# Redesigning a minibinder for a flagellar motor component

The target is a sodium-type flagellar motor component from Thermodesulfobacteriota.

Target sequence: MLNYLDKNDWETGLNYLFKSAEGGYELAYGDIGTILFLYKEDISSAEEWFEKAEDADCFLAPSAYYYGLLLGNEKGDTVKSLKYFRKSAEEGFELAYGELGFLLYLEKIDIDEAEEWFEKADAADCLEAPHAYEYGNLLIKERGDIEKGNFYLKKAENDGY

Starting binder: MTLEQLKNYKPSKGQQKQEKKAMDSLIEGMKQAARNAAKIDGISPEAAAQEIEDLRPELEKAAAKVQPPLKKFAEQEQAKKEAKQ

Structure prediction before any mutation:
Amino acid sequence: MLNYLDKNDWETGLNYLFKSAEGGYELAYGDIGTILFLYKEDISSAEEWFEKAEDADCFLAPSAYYYGLLLGNEKGDTVKSLKYFRKSAEEGFELAYGELGFLLYLEKIDIDEAEEWFEKADAADCLEAPHAYEYGNLLIKERGDIEKGNFYLKKAENDGY
Amino acid sequence: MTLEQLKNYKPSKGQQKQEKKAMDSLIEGMKQAARNAAKIDGISPEAAAQEIEDLRPELEKAAAKVQPPLKKFAEQEQAKKEAKQ
């Protein structure tokens, strides 16, 4: 791949974040983790900085969402991923809604709550194809709502799922 | 998601709104970090924050090039559950 992502654009911001973190600004931890995870593709360093944010209990909602993704995708830690998607969703970051509903349903933790989060994701126009597929299954299998369930299955199919 | 779908993928308006919200939050965090760093060095905090603000268009352009690998979480979890059924 010849995609030369010039990550030097981020270096000015990262240098300020590092210096501010050394000076005790704990909200910098999650931002450092986010940049390292998304734009520098340094998963192990991103995890270390997210752990600092966890220890300090200093997450902004988007940072909590990205930590949830790292935990699920890179570490396979579904329990902790759920915790951070919930933290992000409860602070109103709408990309977390579908992920939270998805895990609550697939792990059979709370079907009623999963439905609520799926509905919130759809209302926010943030219900992705895999979420729509499982919401359709929930509606058919757990609610007997064939018509509504098929609507979401079709929505997922239309997005290539 | 197929490679063809990724080429033609257009995020929903809701998704775009939240991605912008996340980007705005990150830029504001870097601006505040710049103020903090400037205070340590005894220079103008708002000049340092403005340096970050001047970089916003380039940061937003760089961020827009990130492929949606961050959307694979749900697909990976579903595949694992279906494999166990």

All structures and binding effects here come from computation rather than measurement.

## Mutant 1

The binder's Ser12 hydrogen-bonds to the backbone of target Asp125, and Gln15 rests against target Leu95. Is Ser12→Thr with Gln15→Arg predicted to bind more strongly than the starting design?

Result: Yes, more strongly, and it becomes the current lead. Both residues keep their contacts and reach target Glu128, Thr12 through hydrogen bonds and Arg15 through a salt bridge. Engaging this acidic loop probably helps, though neither substitution can be credited alone.

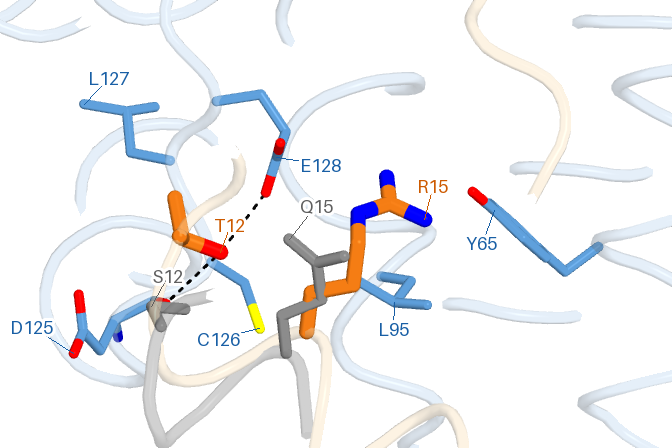
Ser12→Thr and Gln15→Arg near target Leu95, Asp125 and Glu128, with old side chains gray, new ones orange and target residues blue. Dashes in these pictures mark polar contacts in a single prediction; a bond that most other predictions lack is treated as absent in the text.

## Mutant 2

Leu55, in the binder's third helix, touches target Thr12. Weaker or stronger in the prediction: the binder with Leu55→Met?

Result: Much weaker. The binder shifts, Met55 meets target Trp10 and Gly13 instead, and contacts with target Lys19 and Tyr25 are lost. The displacement may matter more than the side chain itself.

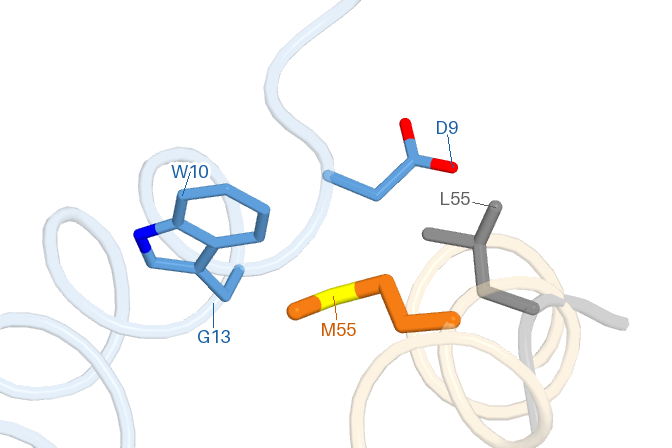
Leu55→Met near target Trp10 and Gly13, with the old binder overlaid on the new pose.

## Mutant 3

The binder's loop residue Tyr9 lies against target Glu128, Ala129, Pro130 and Tyr161; Glu60 makes no lasting contact. Does Tyr9→Arg with Glu60→Tyr give tighter or looser predicted binding?

Result: Tighter, making this the current lead. Arg9 only grazes the target and Tyr60 stays clear, so their contacts do not explain the gain. The binder's Met1 gains backbone hydrogen bonds to target Asn73 and Glu99, which may contribute.

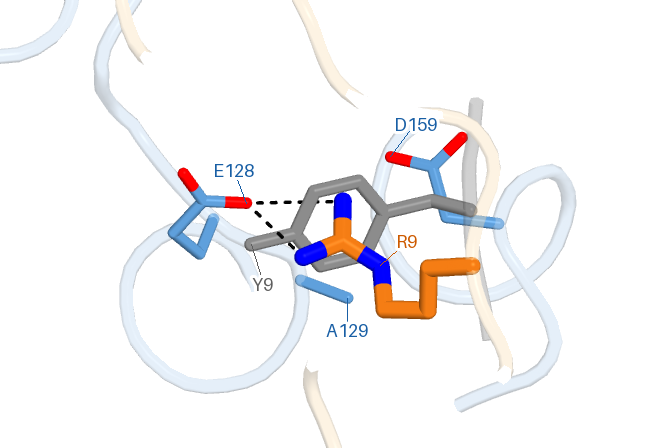
Tyr9→Arg near target Glu128, Ala129 and Asp159, with the old binder overlaid on the new pose.

## Mutant 4

The backbone of binder Gly14 hydrogen-bonds to target Asp125, while Gln67 hydrogen-bonds and packs with target Tyr39. Would you expect Gly14→Ala with Gln67→Asn to loosen the hold?

Result: No, the predicted hold is about unchanged, and the current lead stays. Ala14 trades the hydrogen bond for packing on Asp125. Asn67, shorter but still an amide, keeps both interactions with Tyr39.

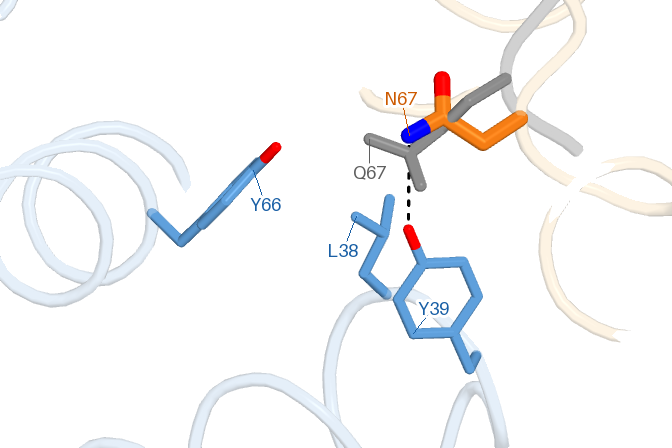
Gln67→Asn near target Leu38, Tyr39 and Tyr66.

## Mutant 5

The binder's Gln5 just brushes target Pro130, and Lys65 has no consistent partner. Will the target be bound less tightly after Gln5→Asp and Lys65→Phe?

Result: No, about equally tightly in the model, so neither is kept. Neither new residue makes steady contact, suggesting that both positions are peripheral.

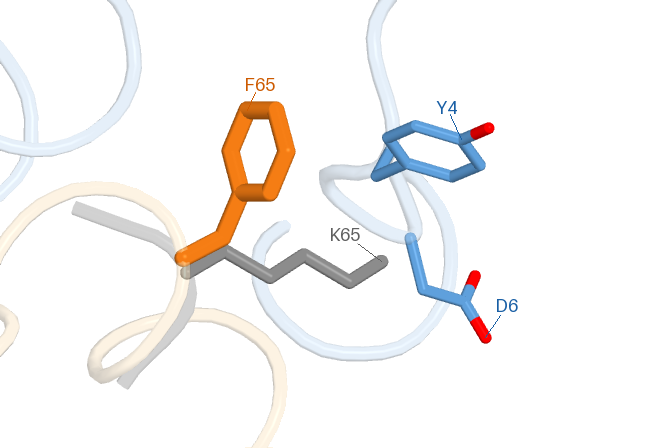
Lys65→Phe with target Tyr4 and Asp6.

## Mutant 6

The binder's Arg9 grazes target Ala129 and Asp159, and Gly14 bonds to target Asp125 through its backbone. Does Arg9→Ile with Gly14→Arg hold the target more tightly?

Result: Seemingly not; the computed grip stays similar, and the current lead remains. Ile9 touches target Glu128, and Arg14 forms a salt bridge with target Glu94. The binder's Thr12 loses its hydrogen bond to Asp125, so gains and losses may cancel.

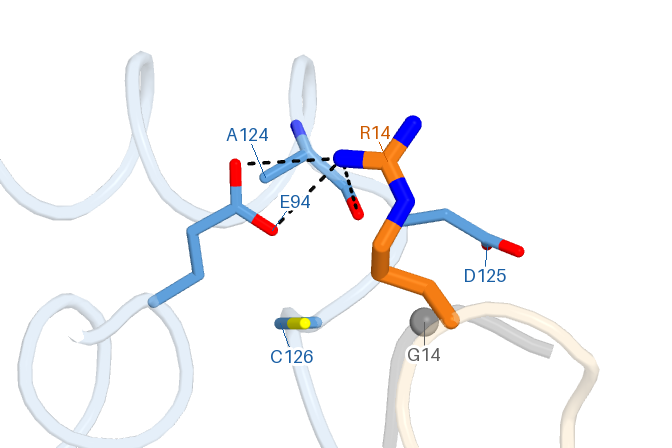
Gly14→Arg near target Glu94, Ala124, Asp125 and Cys126.

## Mutant 7

The binder's Arg9 has little contact, while Ile52 sits against target Thr12 and Tyr16. Is Arg9→Tyr with Ile52→Ala a stronger predicted binder than the current lead?

Result: No, roughly equivalent, and it is set aside. Tyr9 packs against target Ala129, Pro130, Gly160 and Tyr161, while the small Ala52 loses touch with the target. One change may offset the other, or both may matter little.

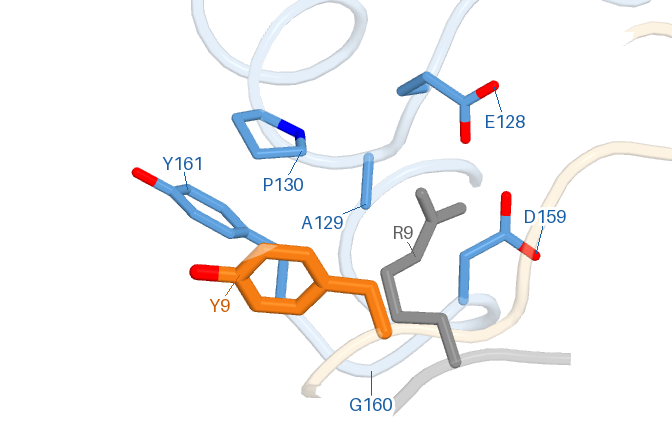
Arg9→Tyr near target Ala129, Pro130, Gly160 and Tyr161.

## Mutant 8

The binder's Leu55 still touches target Thr12, now with Arg9 and Tyr60 present. Weaker or stronger in the model: this binder with Leu55→Met?

Result: Stronger, and it becomes the current lead. This time the pose holds and the flexible Met55 stays on Thr12. Far away, binder Arg9 gains a hydrogen bond to target Tyr65 and packing on Leu95. The local contact does not explain the gain, and comparison with mutant 2 shows that the effect depends on the surrounding sequence.

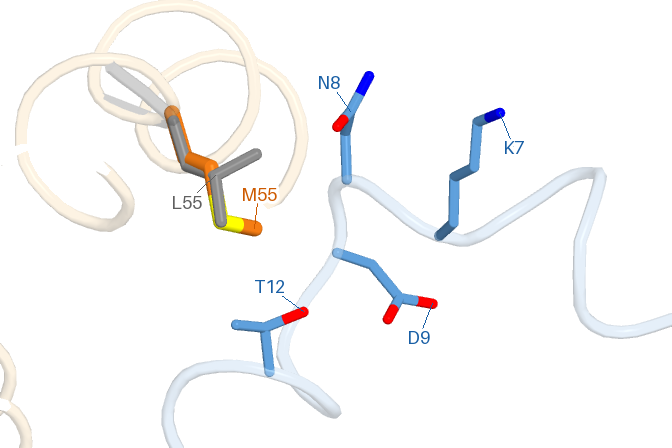
Leu55→Met near target Asp9 and Thr12.

## Mutant 9

The binder's Leu59 and Ala62, in its third helix, both touch target Trp10. Is Leu59→Val with Ala62→Gly modelled to bind more tightly or more loosely?

Result: Far more loosely. Val59 still meets Trp10, but Gly62 only skims target Tyr39, and the binder shifts. Both new residues are smaller and less suited to a helix, which probably undermines packing around the tryptophan.

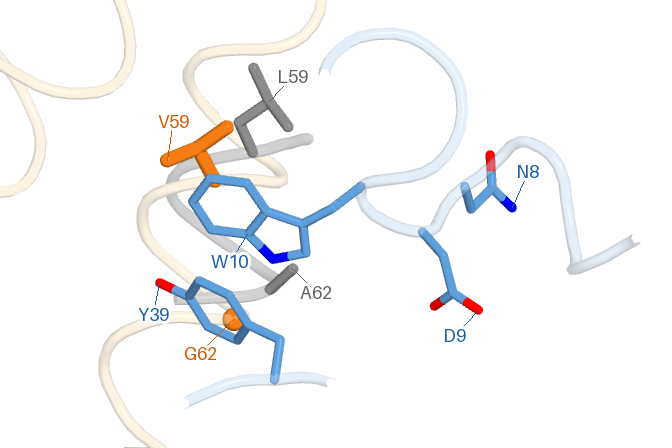
Leu59→Val and Ala62→Gly near target Trp10 and Tyr39.

## Mutant 10

Ala37, in the binder's second helix, nestles against target Tyr16 and Lys19. Would you expect Ala37→Trp to loosen the hold?

Result: Yes, the predicted hold loosens greatly. Trp37 gains no new partners, and the distant binder Arg9 loses target Tyr65 and Leu95. The bulky ring may fit poorly where a methyl group suffices.

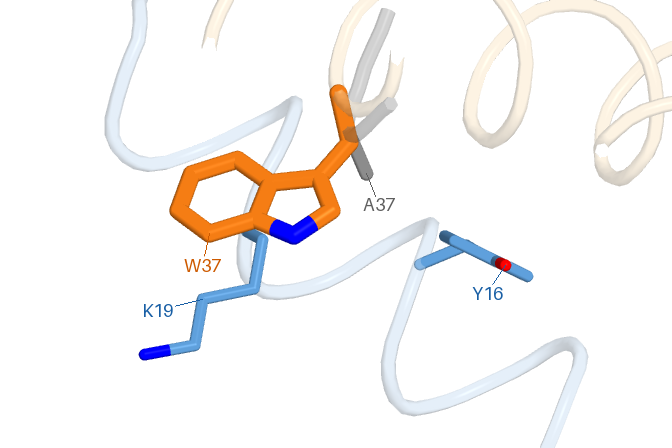
Ala37→Trp near target Tyr16 and Lys19.

## Mutant 11

The binder's Gln32 leans on target Tyr25, while Glu58 has no steady contact. Will the target be bound less tightly after Gln32→Arg and Glu58→Met?

Result: Yes, much less tightly, according to the prediction. Arg32 adds a hydrogen bond to Tyr25 and Met58 reaches target Asp9, so local contacts do not account for the drop. Elsewhere, binder Met1 and Arg9 lose hydrogen bonds.

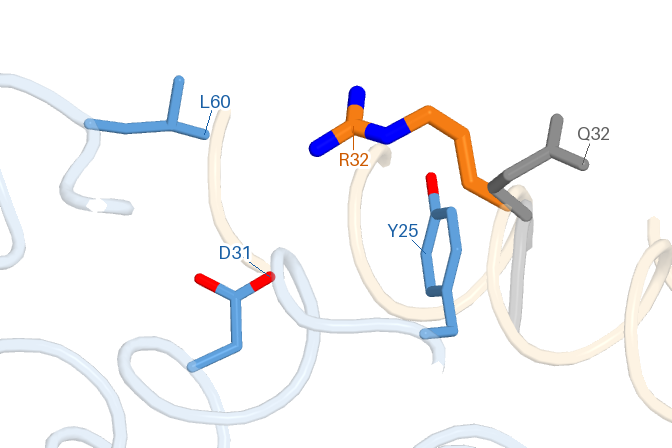
Gln32→Arg near target Tyr25, Asp31 and Leu60.

## Mutant 12

The binder's Glu58 has no regular partner, while Ala63 touches target Trp10 and Tyr39. Does Glu58→Ala with Ala63→Tyr hold the target more tightly?

Result: Seemingly not; the modelled grip loosens sharply. Ala58 stays out of contact, Tyr63 loses Trp10, and binder Gln67 loses its hydrogen bond to Tyr39. Crowding at position 63 is plausible, but this mutant and the last both remove Glu58, which could also matter.

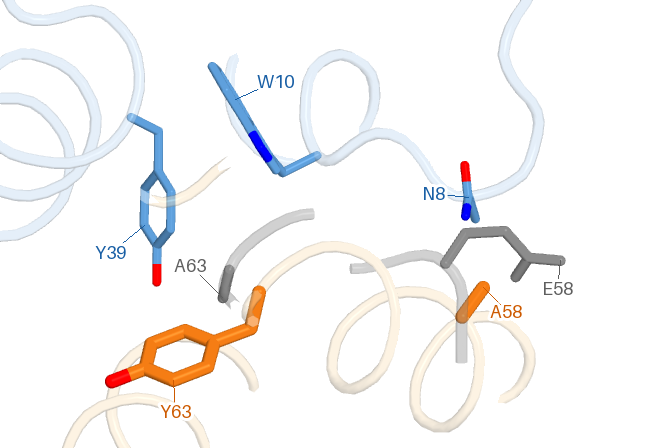
Ala63→Tyr and Glu58→Ala near target Asn8, Trp10 and Tyr39.

## Mutant 13

The binder's Arg15 forms a salt bridge with target Glu128 and hydrogen-bonds to the backbone of target Leu127. Ala33 touches target Tyr16 and Leu17. Is Arg15→Glu with Ala33→Arg predicted to be a stronger binder?

Result: No, far weaker. Glu15 brings a negative charge close to Glu128, while Arg33 keeps its neighbors and extends to target Ser20 and Tyr25. Repulsion, crowding or both could be responsible.

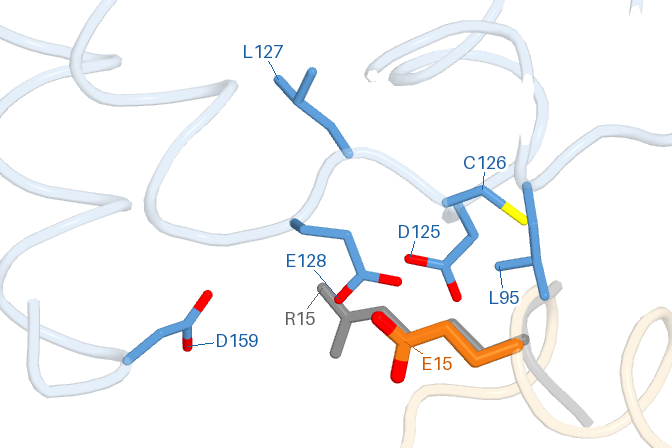
Arg15→Glu near target Leu95, Leu127 and Glu128.

## Mutant 14

The binder's Ala62 rests on target Trp10. Weaker or stronger, as computed: the binder with Ala62→Pro?

Result: Much weaker. Pro62 makes no lasting contact, the pose shifts, and binder Met1 loses its bonds to target Asn73 and Glu99. Proline cannot donate a backbone hydrogen bond and, like glycine, probably unsettles this helix.

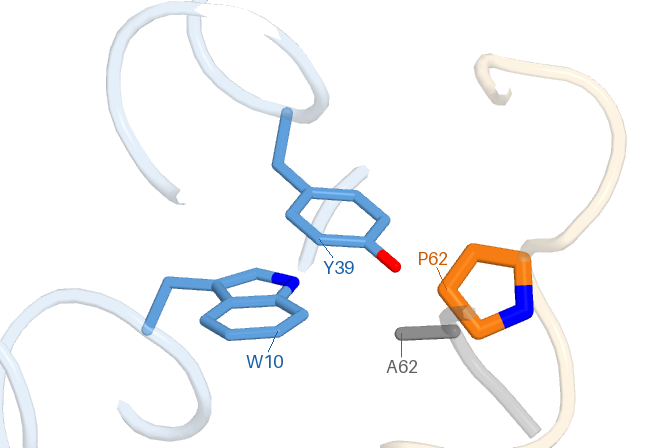
Ala62→Pro near target Trp10 and Tyr39.

## Mutant 15

The binder's Arg15 engages target Leu127 and Glu128. Is Arg15→Val predicted to bind more tightly or more loosely than the current lead?

Result: Neither; it is modelled to bind about as well and is not adopted. Val15 gives up the salt bridge but packs against target Leu95, Cys126 and Glu128. Nonpolar packing can apparently replace the charge pair.

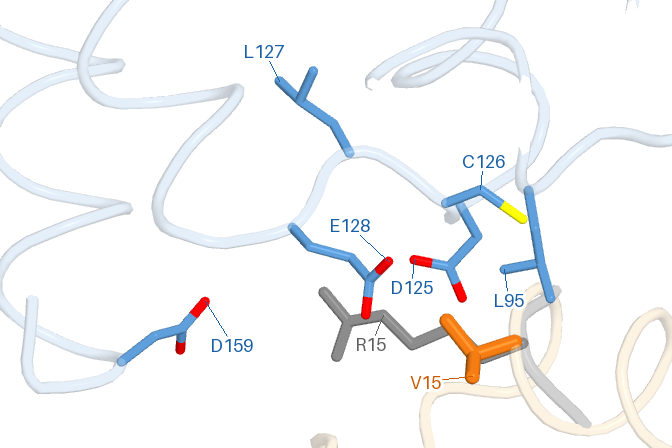
Arg15→Val near target Leu95, Cys126 and Glu128.

## The final design

Mutant 8 is the best overall, carrying Tyr9→Arg, Ser12→Thr, Gln15→Arg, Leu55→Met and Glu60→Tyr. It is predicted to bind far better than the starting design, with a confidently modelled interface.

Final binder: MTLEQLKNRKPTKGRQKQEKKAMDSLIEGMKQAARNAAKIDGISPEAAAQEIEDMRPELYKAAAKVQPPLKKFAEQEQAKKEAKQ

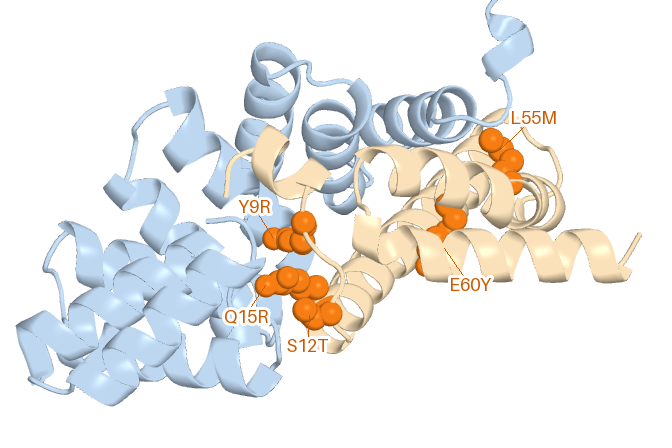
The final complex, with the target pale blue, the binder pale orange and side chains that differ from the start as orange spheres.

## What this target wants

Along the target's Trp10, Thr12, Tyr16, Leu17 and Tyr39, the predictions favor close nonpolar packing: alanine at binder positions 33, 37, 62 and 63, leucine at 59, and methionine at 55 when Arg9 and Tyr60 are present. An amide at binder position 67 suits target Tyr39.

At the target's acidic Asp125–Glu128 loop, they favor a hydroxyl at binder position 12 and arginine or valine at 15. Binder positions 5, 9, 14 and 65 appear tolerant. Binder Gln18 hydrogen-bonds to target Glu94, and binder Lys7 and Asp41 pair with target Glu41 and Lys19, respectively, though none is varied here.

The predictions argue against tryptophan at binder position 37 and proline at 62. With less certainty, because the substitutions come in pairs, they also disfavor bulk at 33 or 63, arginine at 32, negative charge at 15, shrinking 59 and 62, and removing Glu58. Extra contacts alone are no guarantee of tighter predicted binding.